Nanobody edits against a bacterial Roadblock/LAMTOR2 domain-containing protein

Target, a bacterial Roadblock/LAMTOR2 domain-containing protein: MIKEYLESLNEMEYVKGVILSDRDGIIIESLMSTELNKELLAAMAAKVASNIENNISQLEEKLNSQCIIFTDEVNIFFSIMSDIILILLTDTKANIGGIKLNMRKYVDLIHDELSG

Starting nanobody, numbered sequentially along the chain: QVQLQESGGGLVQAGSSLRLACAATGSISSILSMGWYRQAPGKQRGMVAIILRSGVTNYADSVKGRFTISRDNAKNTVYLQMNSLKPEDTATYYCHAKPIVIEGNKRRLNSYWGQGTQVTVSS

A model of the two together, with the target as the first chain:
């Protein structure tokens, strides 16, 4: 179940929240343990995803993208899939490589569940 | 609310072709996946073919090369072209979809099933 995958991501060490949104930035599901404005974050991620696709499509015909934004207080990871965006918020202490690897794993599981 | 309407089933002889269609209606933002499952009497319901909005497909081994799934995103409709039909393909075929459903100012990802359409292949 996709909801169970989000729960697993949210249970990882230093993870502060998980957001699944549509490509317009409207939240489908979220698990948040921080007071950050999840609606604003999802809207921002949607704009970033749109910009990436518009600029990168000129170089490649299809690109699945993962973005990382580092701030003083949190790290923000976006995985851009078809019609949905997966967003992960972490403490700045989080192991970046570990987060990337696990996000890839769960992105693949979500894709497999959608495929049957 | 989302509703799935199947069509195109029937009784045919082995070696014949059929085309199934399934249209999704309701408060839909987009449909992440659409496809077909089948269930013969006394058997578990099994995946036949799934197509994602991106066009990525997945087929059961038993139908590869004979069945082709496609979708029309503008009409929220999925099609299953079934060629070289065998008696083993006899089953009730169920449409399945995972839409992003519009609920006011929120979105929800749910699964929906059609009522099923019978396909019977005689020797």
């Amino acid at each position: 179940m996709i909801k169970e995958y989000l729960e697993s991501l949210n249970e990882m060490e230093y993870v502060k929240g998980v957001i699944l949104s549509d490509r317009d930035g409207i939240i489908i599901e979220s698990l948040m343990s921080t007071e950050l404005n999840k609606e604003l974050l999802a809207a921002m991620a949607a704009k970033v995803a749109s910009n990436i696709e518009n600029n990168i499509s000129q170089l490649e015909e299809k690109l699945n993208s993962q973005c990382i934004i580092f701030t003083d207080e949190v790290n923000i990871f976006f995985s851009i899939m078809s019609d949905i965006i997966l967003i992960l918020l972490t403490d700045t202490k989080a192991n970046i490589g570990g987060i990337k690897l696990n996000m890839r794993k769960y992105v693949d599981l979500i894709h497999d569940e959608l495929s049957g | 609310q989302v509703q799935l309407q199947e069509s195109g089933g029937g009784l045919v002889q082995a070696g014949s072709s059929l085309r199934l269609a399934c249209a999704a209606t309701g408060s839909i933002s987009s449909i992440l996946s659409m496809g077909w499952y089948r269930q013969a009497p006394g058997k578990q319901r099994g995946m036949v073919a799934i197509i994602l909005r991106s066009g990525v497909t997945n087929y059961a081994d038993s139908v590869k090369g004979r069945f082709t799934i496609s979708r029309d995103n503008a009409k929220n409709t999925v099609y299953l072209q079934m060629n070289s039909l065998k008696p083993e393909d006899t089953a009730t075929y169920y449409c399945h979809a995972k839409p992003i459903v519009i609920e006011g100012n929120k979105r929800r990802l749910n699964s929906y099933w059609g009522q099923g359409t019978q396909v019977t292949v005689s020797s």

All structures and binding outcomes here were computed, and none was measured.

Trial 1 applied p.Ser54Leu/p.Leu109Phe to the starting nanobody, the initial baseline. Predicted binding was far weaker. Ser54 in CDR2 had grazed the target's Ser82, and Leu109 in CDR3 its Ile2 and Ile28. The variant had no reliable placement, and such light contacts did not explain the drop.

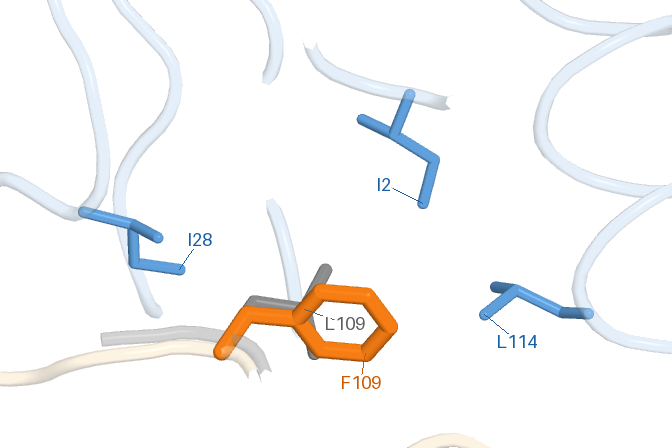
The p.Leu109Phe edit on the baseline pose near target Ile2, Ile28 and Leu114, with the old side chain gray, the new one orange and target residues blue. Each close-up shows one of several predicted models, with close polar atoms joined by dashes; the text counts only contacts that most of the models share.

Trial 2, p.Asn105Asp in CDR3, ranked far lower, with no dependable pose. Asn105 had only brushed the target's Ile26. Aspartate keeps the shape but adds a negative charge, which may have been unwelcome near the target's acidic residues.

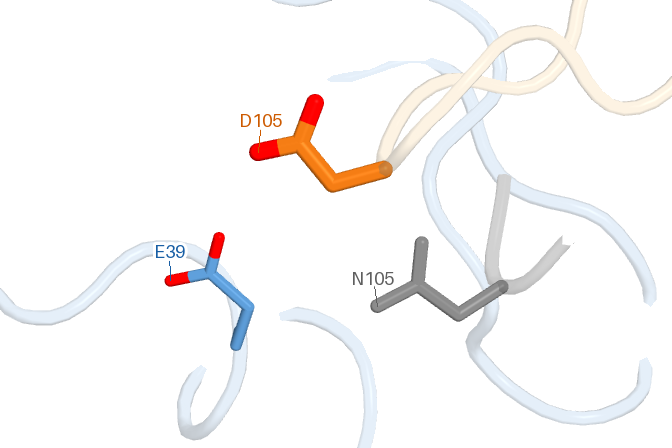
The p.Asn105Asp edit overlaid on the baseline pose, with target Glu39.

In trial 3, p.Arg107Gln decreased predicted affinity and left the binding position uncertain. Arg107 in CDR3 had formed a salt bridge with the target's Asp22 while lying against Ile26 and Ile28. Shorter and neutral, glutamine cannot supply that charge pairing.

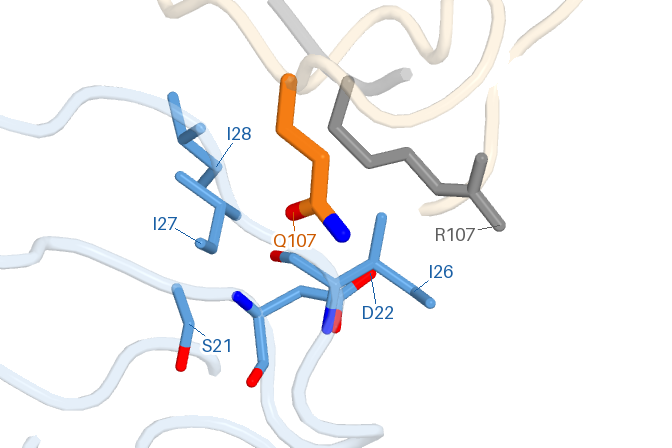
The p.Arg107Gln edit on the baseline pose near target Asp22, Ile26 and Ile28.

Trial 4, p.Arg107Lys, was predicted to weaken binding, again without a settled pose. Lysine kept the positive charge, so charge alone seemed insufficient. Arginine's reach and flat guanidinium group probably let it engage the target's Asp22 and both isoleucines at once.

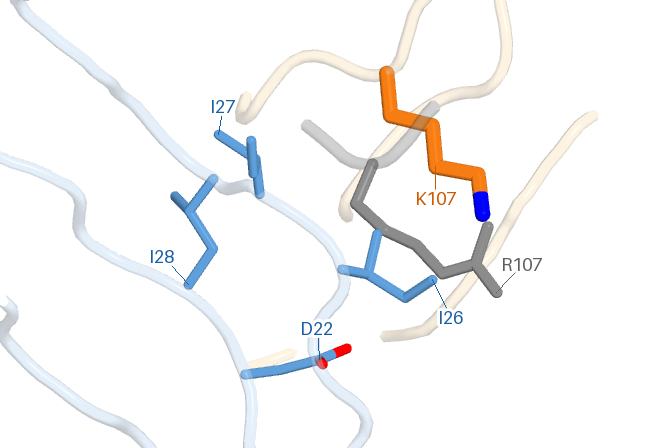
The p.Arg107Lys edit beside target Asp22, Ile26, Ile27 and Ile28.

Trial 5 combined p.Arg53Leu/p.Arg107Val, and predicted binding was much weaker. Arg53 in CDR2 had rested against the target's Asp83 and formed a salt bridge with it. Both aspartate partners, Asp83 and Asp22, now lacked their arginines, and no clear complex emerged. The edits' separate effects were unknown.

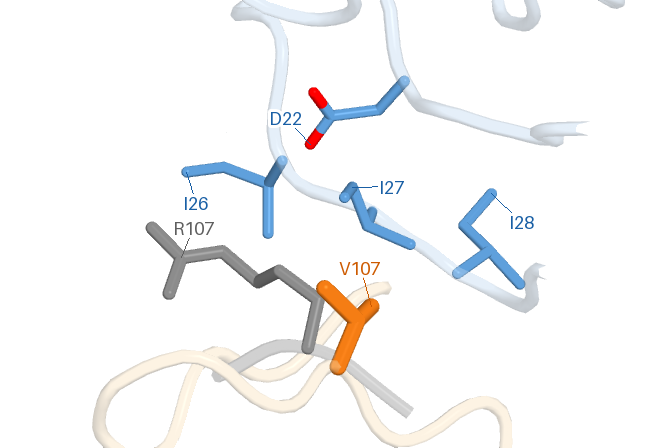
The p.Arg107Val edit beside target Asp22, Ile26, Ile27 and Ile28.

Trial 6, p.Arg53Tyr, ranked lower and could not be placed with confidence. Tyrosine's rigid ring may have fitted poorly against the target's polar Ser82–Asp83 loop, where the flexible arginine had lain.

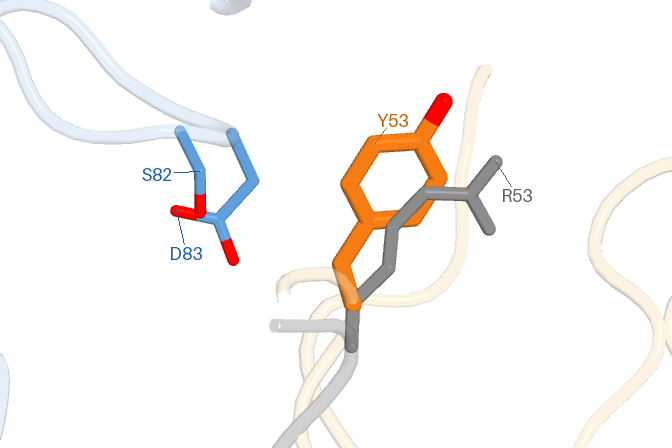
The p.Arg53Tyr edit next to target Ser82 and Asp83.

Trial 7, p.Ser33Asn/p.Ile100Lys, was predicted to diminish binding sharply. Ser33 in CDR1 had touched the target's Leu114 and hydrogen-bonded to its backbone, while Ile100 in CDR3 had sat against its Ile28. The variant's pose was unresolved. Putting a charge at that hydrophobic contact was a plausible cost, though neither edit was tested alone.

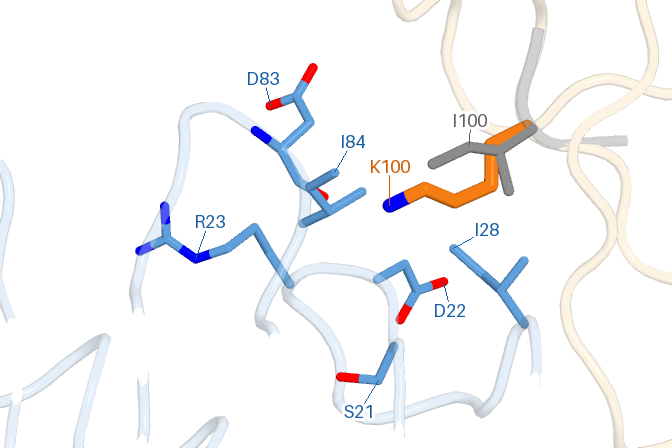
The p.Ile100Lys edit on the baseline pose near target Asp22, Arg23, Ile28 and Ile84.

With p.Ile50Pro/p.Arg107Ile in trial 8, predicted affinity decreased steeply and no convincing pose remained. Ile50 in CDR2 had leaned on the target's Ser115. Proline could have distorted the binder's backbone there, and isoleucine at 107 could not pair with the target's Asp22. Either or both might have mattered.

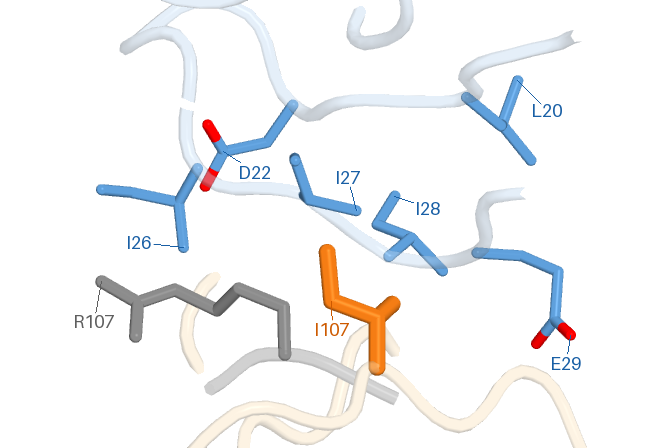
The p.Arg107Ile edit on the baseline pose near target Asp22, Ile26 and Ile28.

Trial 9 introduced p.Ser33Ala/p.Leu52Phe and ranked lower, with uncertain placement. Alanine lacks the hydroxyl Ser33 could offer the target's Leu114 backbone. Leu52 in CDR2 had nestled against the target helix at His111 and Leu114, where phenylalanine may have been too bulky. The two effects could not be separated.

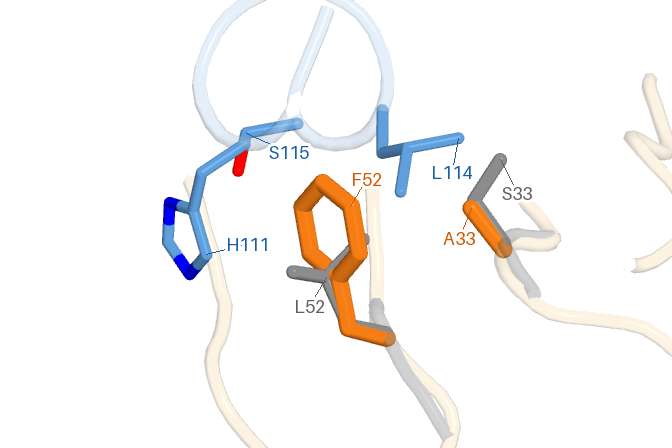
The p.Ser33Ala/p.Leu52Phe edits on the baseline pose with target His111, Leu114 and Ser115.

Trial 10, p.Asn58His in CDR2, gave weaker predicted binding and an ill-defined complex. Asn58 had hydrogen-bonded to the backbone of the target's Ser115. Histidine can also form hydrogen bonds, but its ring perhaps could not reproduce the amide's geometry.

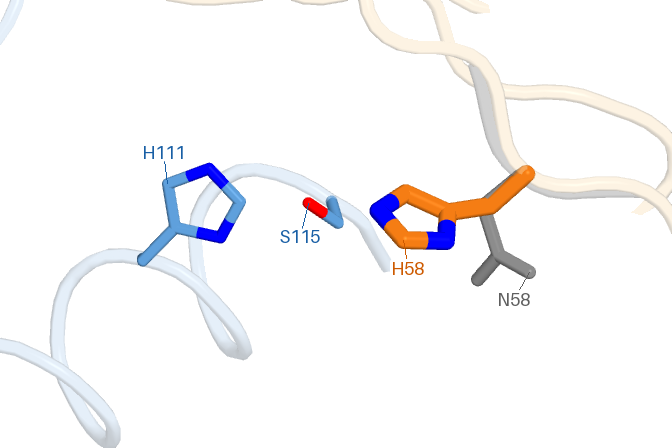
The p.Asn58His edit overlaid on the baseline pose, with target His111 and Ser115.

In trial 11, p.Ser30Arg/p.Arg107Asn ranked far lower and yielded no trustworthy pose. Ser30 in CDR1 had only skimmed the target's Asp83. Any attraction the new arginine offered there did not rescue a design that had also lost Arg107's salt bridge to Asp22.

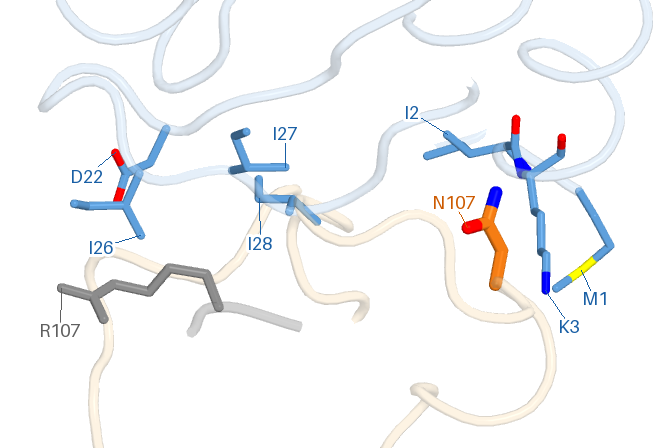
The p.Arg107Asn edit on the baseline pose near target Ile2, Asp22, Ile26 and Ile28.

Trial 12, p.Leu52Ser, was predicted to weaken binding, and its placement was doubtful. Small, polar serine probably could not cover the target's His111 and Leu114 as leucine had, suggesting a preference for a medium-sized hydrophobic side chain.

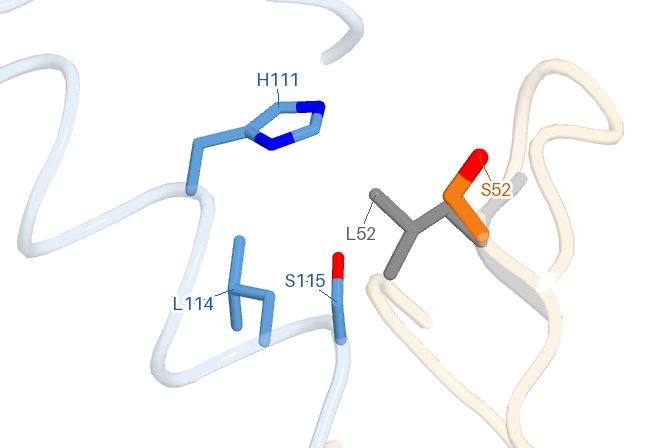
The p.Leu52Ser edit on the baseline pose beside target His111, Leu114 and Ser115.

Predicted affinity decreased with p.Arg108Leu in trial 13, and the pose became unreliable. Arg108 in CDR3 had made only glancing contact with the target's Ile28, too little to explain the result. Leucine brought no evident benefit despite that hydrophobic neighbor.

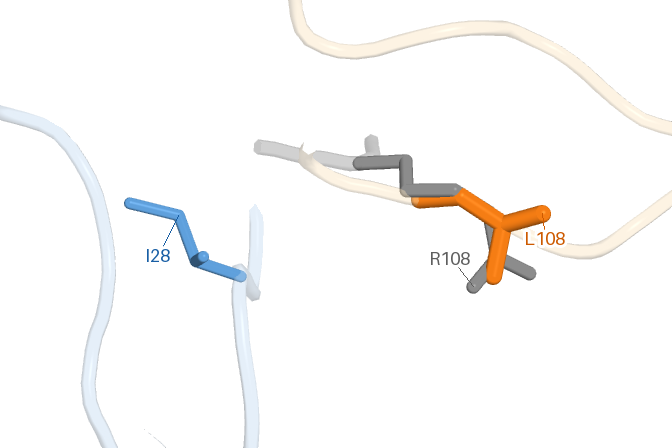
The p.Arg108Leu edit near target Ile28.

Trial 14, p.Ser111Asp in CDR3, ranked higher and became the baseline. Neither serine nor aspartate held a steady contact with the target, so contacts did not explain the gain. An indirect effect on the CDR3 loop was possible.

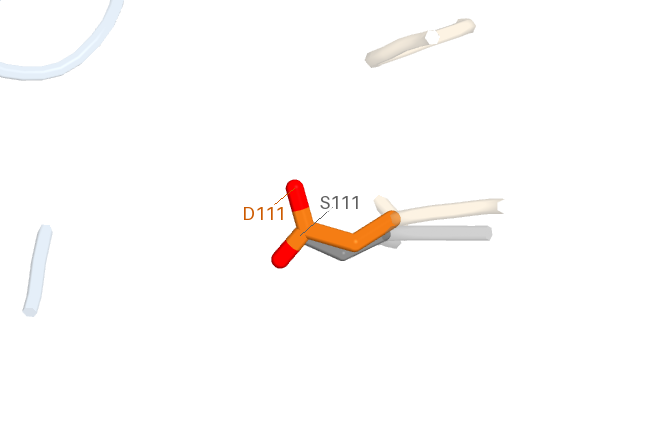
The p.Ser111Asp edit, with no target residue close enough to be drawn.

Trial 15 added p.Arg53Ser, which was predicted to strengthen binding and joined the baseline. Arginine's packing and salt bridge with the target's Asp83 gave way to hydrogen bonds from serine to Ser82 and Asp83. The salt bridge was therefore dispensable in this design. Together with the tyrosine result, this suggested that a small polar side chain suited the target loop.

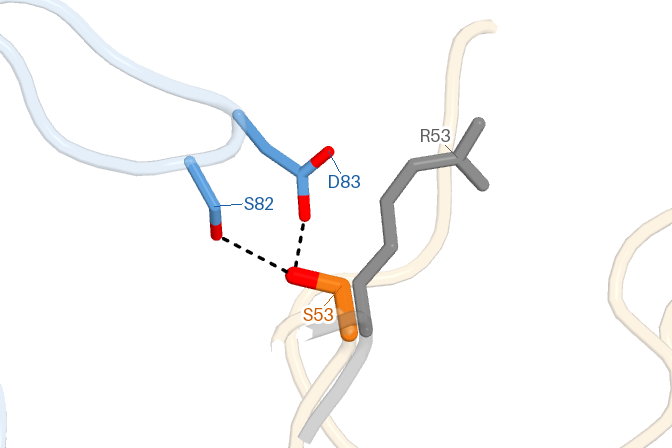
The p.Arg53Ser edit next to target Ser82 and Asp83.

Trial 16, p.Leu32Arg in CDR1, made predicted binding far weaker than the baseline's, with no credible pose. Leu32 had been tucked against the target's Asp83, Ile84 and Leu114. Despite the nearby aspartate, a long, charged side chain probably fitted badly against the two hydrophobic residues.

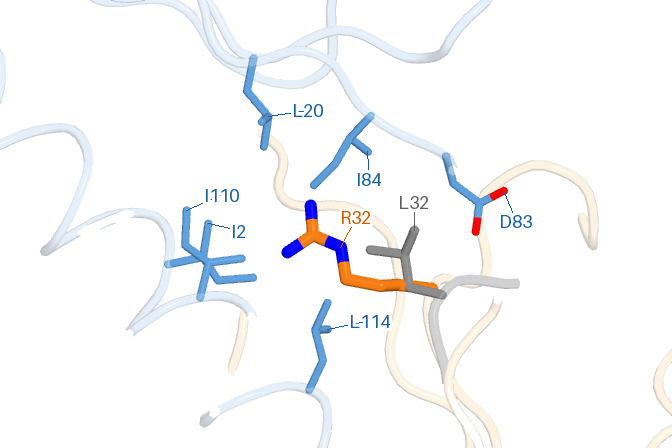
The p.Leu32Arg edit on the baseline pose near target Asp83, Ile84 and Leu114.

Trial 17, p.Ser33Asn/p.Ile50Met, was predicted to boost binding, and both edits were kept. In this baseline Ser33 had only grazed the target's Leu114, whereas Asn33 lay against it and hydrogen-bonded to its backbone. Met50 preserved isoleucine's contact with the target's Ser115. Elsewhere, the binder's Ser30 gained a hydrogen bond to Asp83, Leu52 reached Ser115 and Ile100 reached Asp22, while Ser53 lost its bond to Ser82. Neither edit could be credited alone. Asn33's presence here pointed toward Lys100 as the problem in trial 7, although the baselines differed.

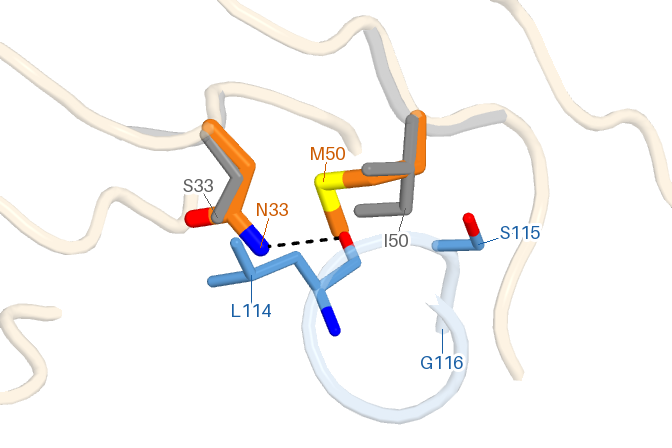
The p.Ser33Asn/p.Ile50Met edits beside target Leu114, Ser115 and Gly116.

The best design overall carried p.Ser33Asn/p.Ile50Met/p.Arg53Ser/p.Ser111Asp. It ranked far higher than the starting nanobody and had a confidently predicted interface.

Final sequence: QVQLQESGGGLVQAGSSLRLACAATGSISSILNMGWYRQAPGKQRGMVAMILSSGVTNYADSVKGRFTISRDNAKNTVYLQMNSLKPEDTATYYCHAKPIVIEGNKRRLNDYWGQGTQVTVSS

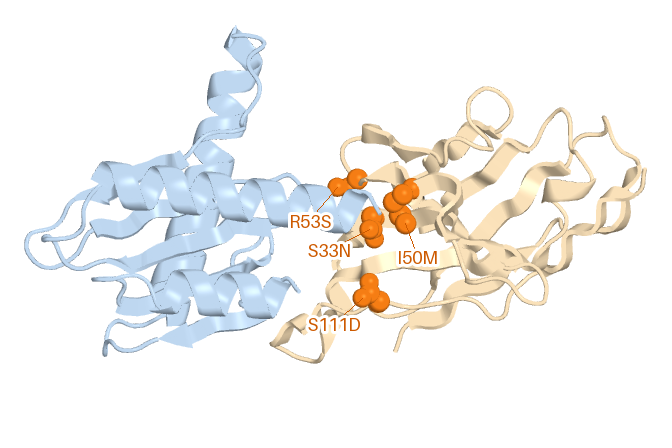
The whole final complex, with the target pale blue, the binder pale orange and side chains that differ from the start shown as orange spheres.

The predictions favored a binder that covered three neighboring patches. At the target's Asp22, Ile26 and Ile28, they favored arginine at binder position 107, supplying both a salt bridge and packing, with hydrophobic Ile100 alongside. At the target's Asp83, they favored hydrogen bonds from small polar side chains, Ser30 and Ser53, while hydrophobic Leu32 spanned Asp83, Ile84 and Leu114. At the helix end formed by the target's Leu114 and Ser115, they favored backbone hydrogen bonds from the binder's Asn33 and Asn58, surrounded by packing from Met50, Leu52 and the side chain of Lys98. Away from the contacts, Asp111 on the binder was preferred for reasons that remained unclear.

The predictions disfavored every design that replaced the binder's Arg107, even with lysine, as well as arginine at 32, serine at 52, tyrosine at 53 and histidine at 58. Lysine at 100, proline at 50 and phenylalanine at 52 were suspect but appeared only in paired edits. Lightly contacting positions were not free to vary either, since aspartate at 105 and leucine at 108 each decreased predicted affinity.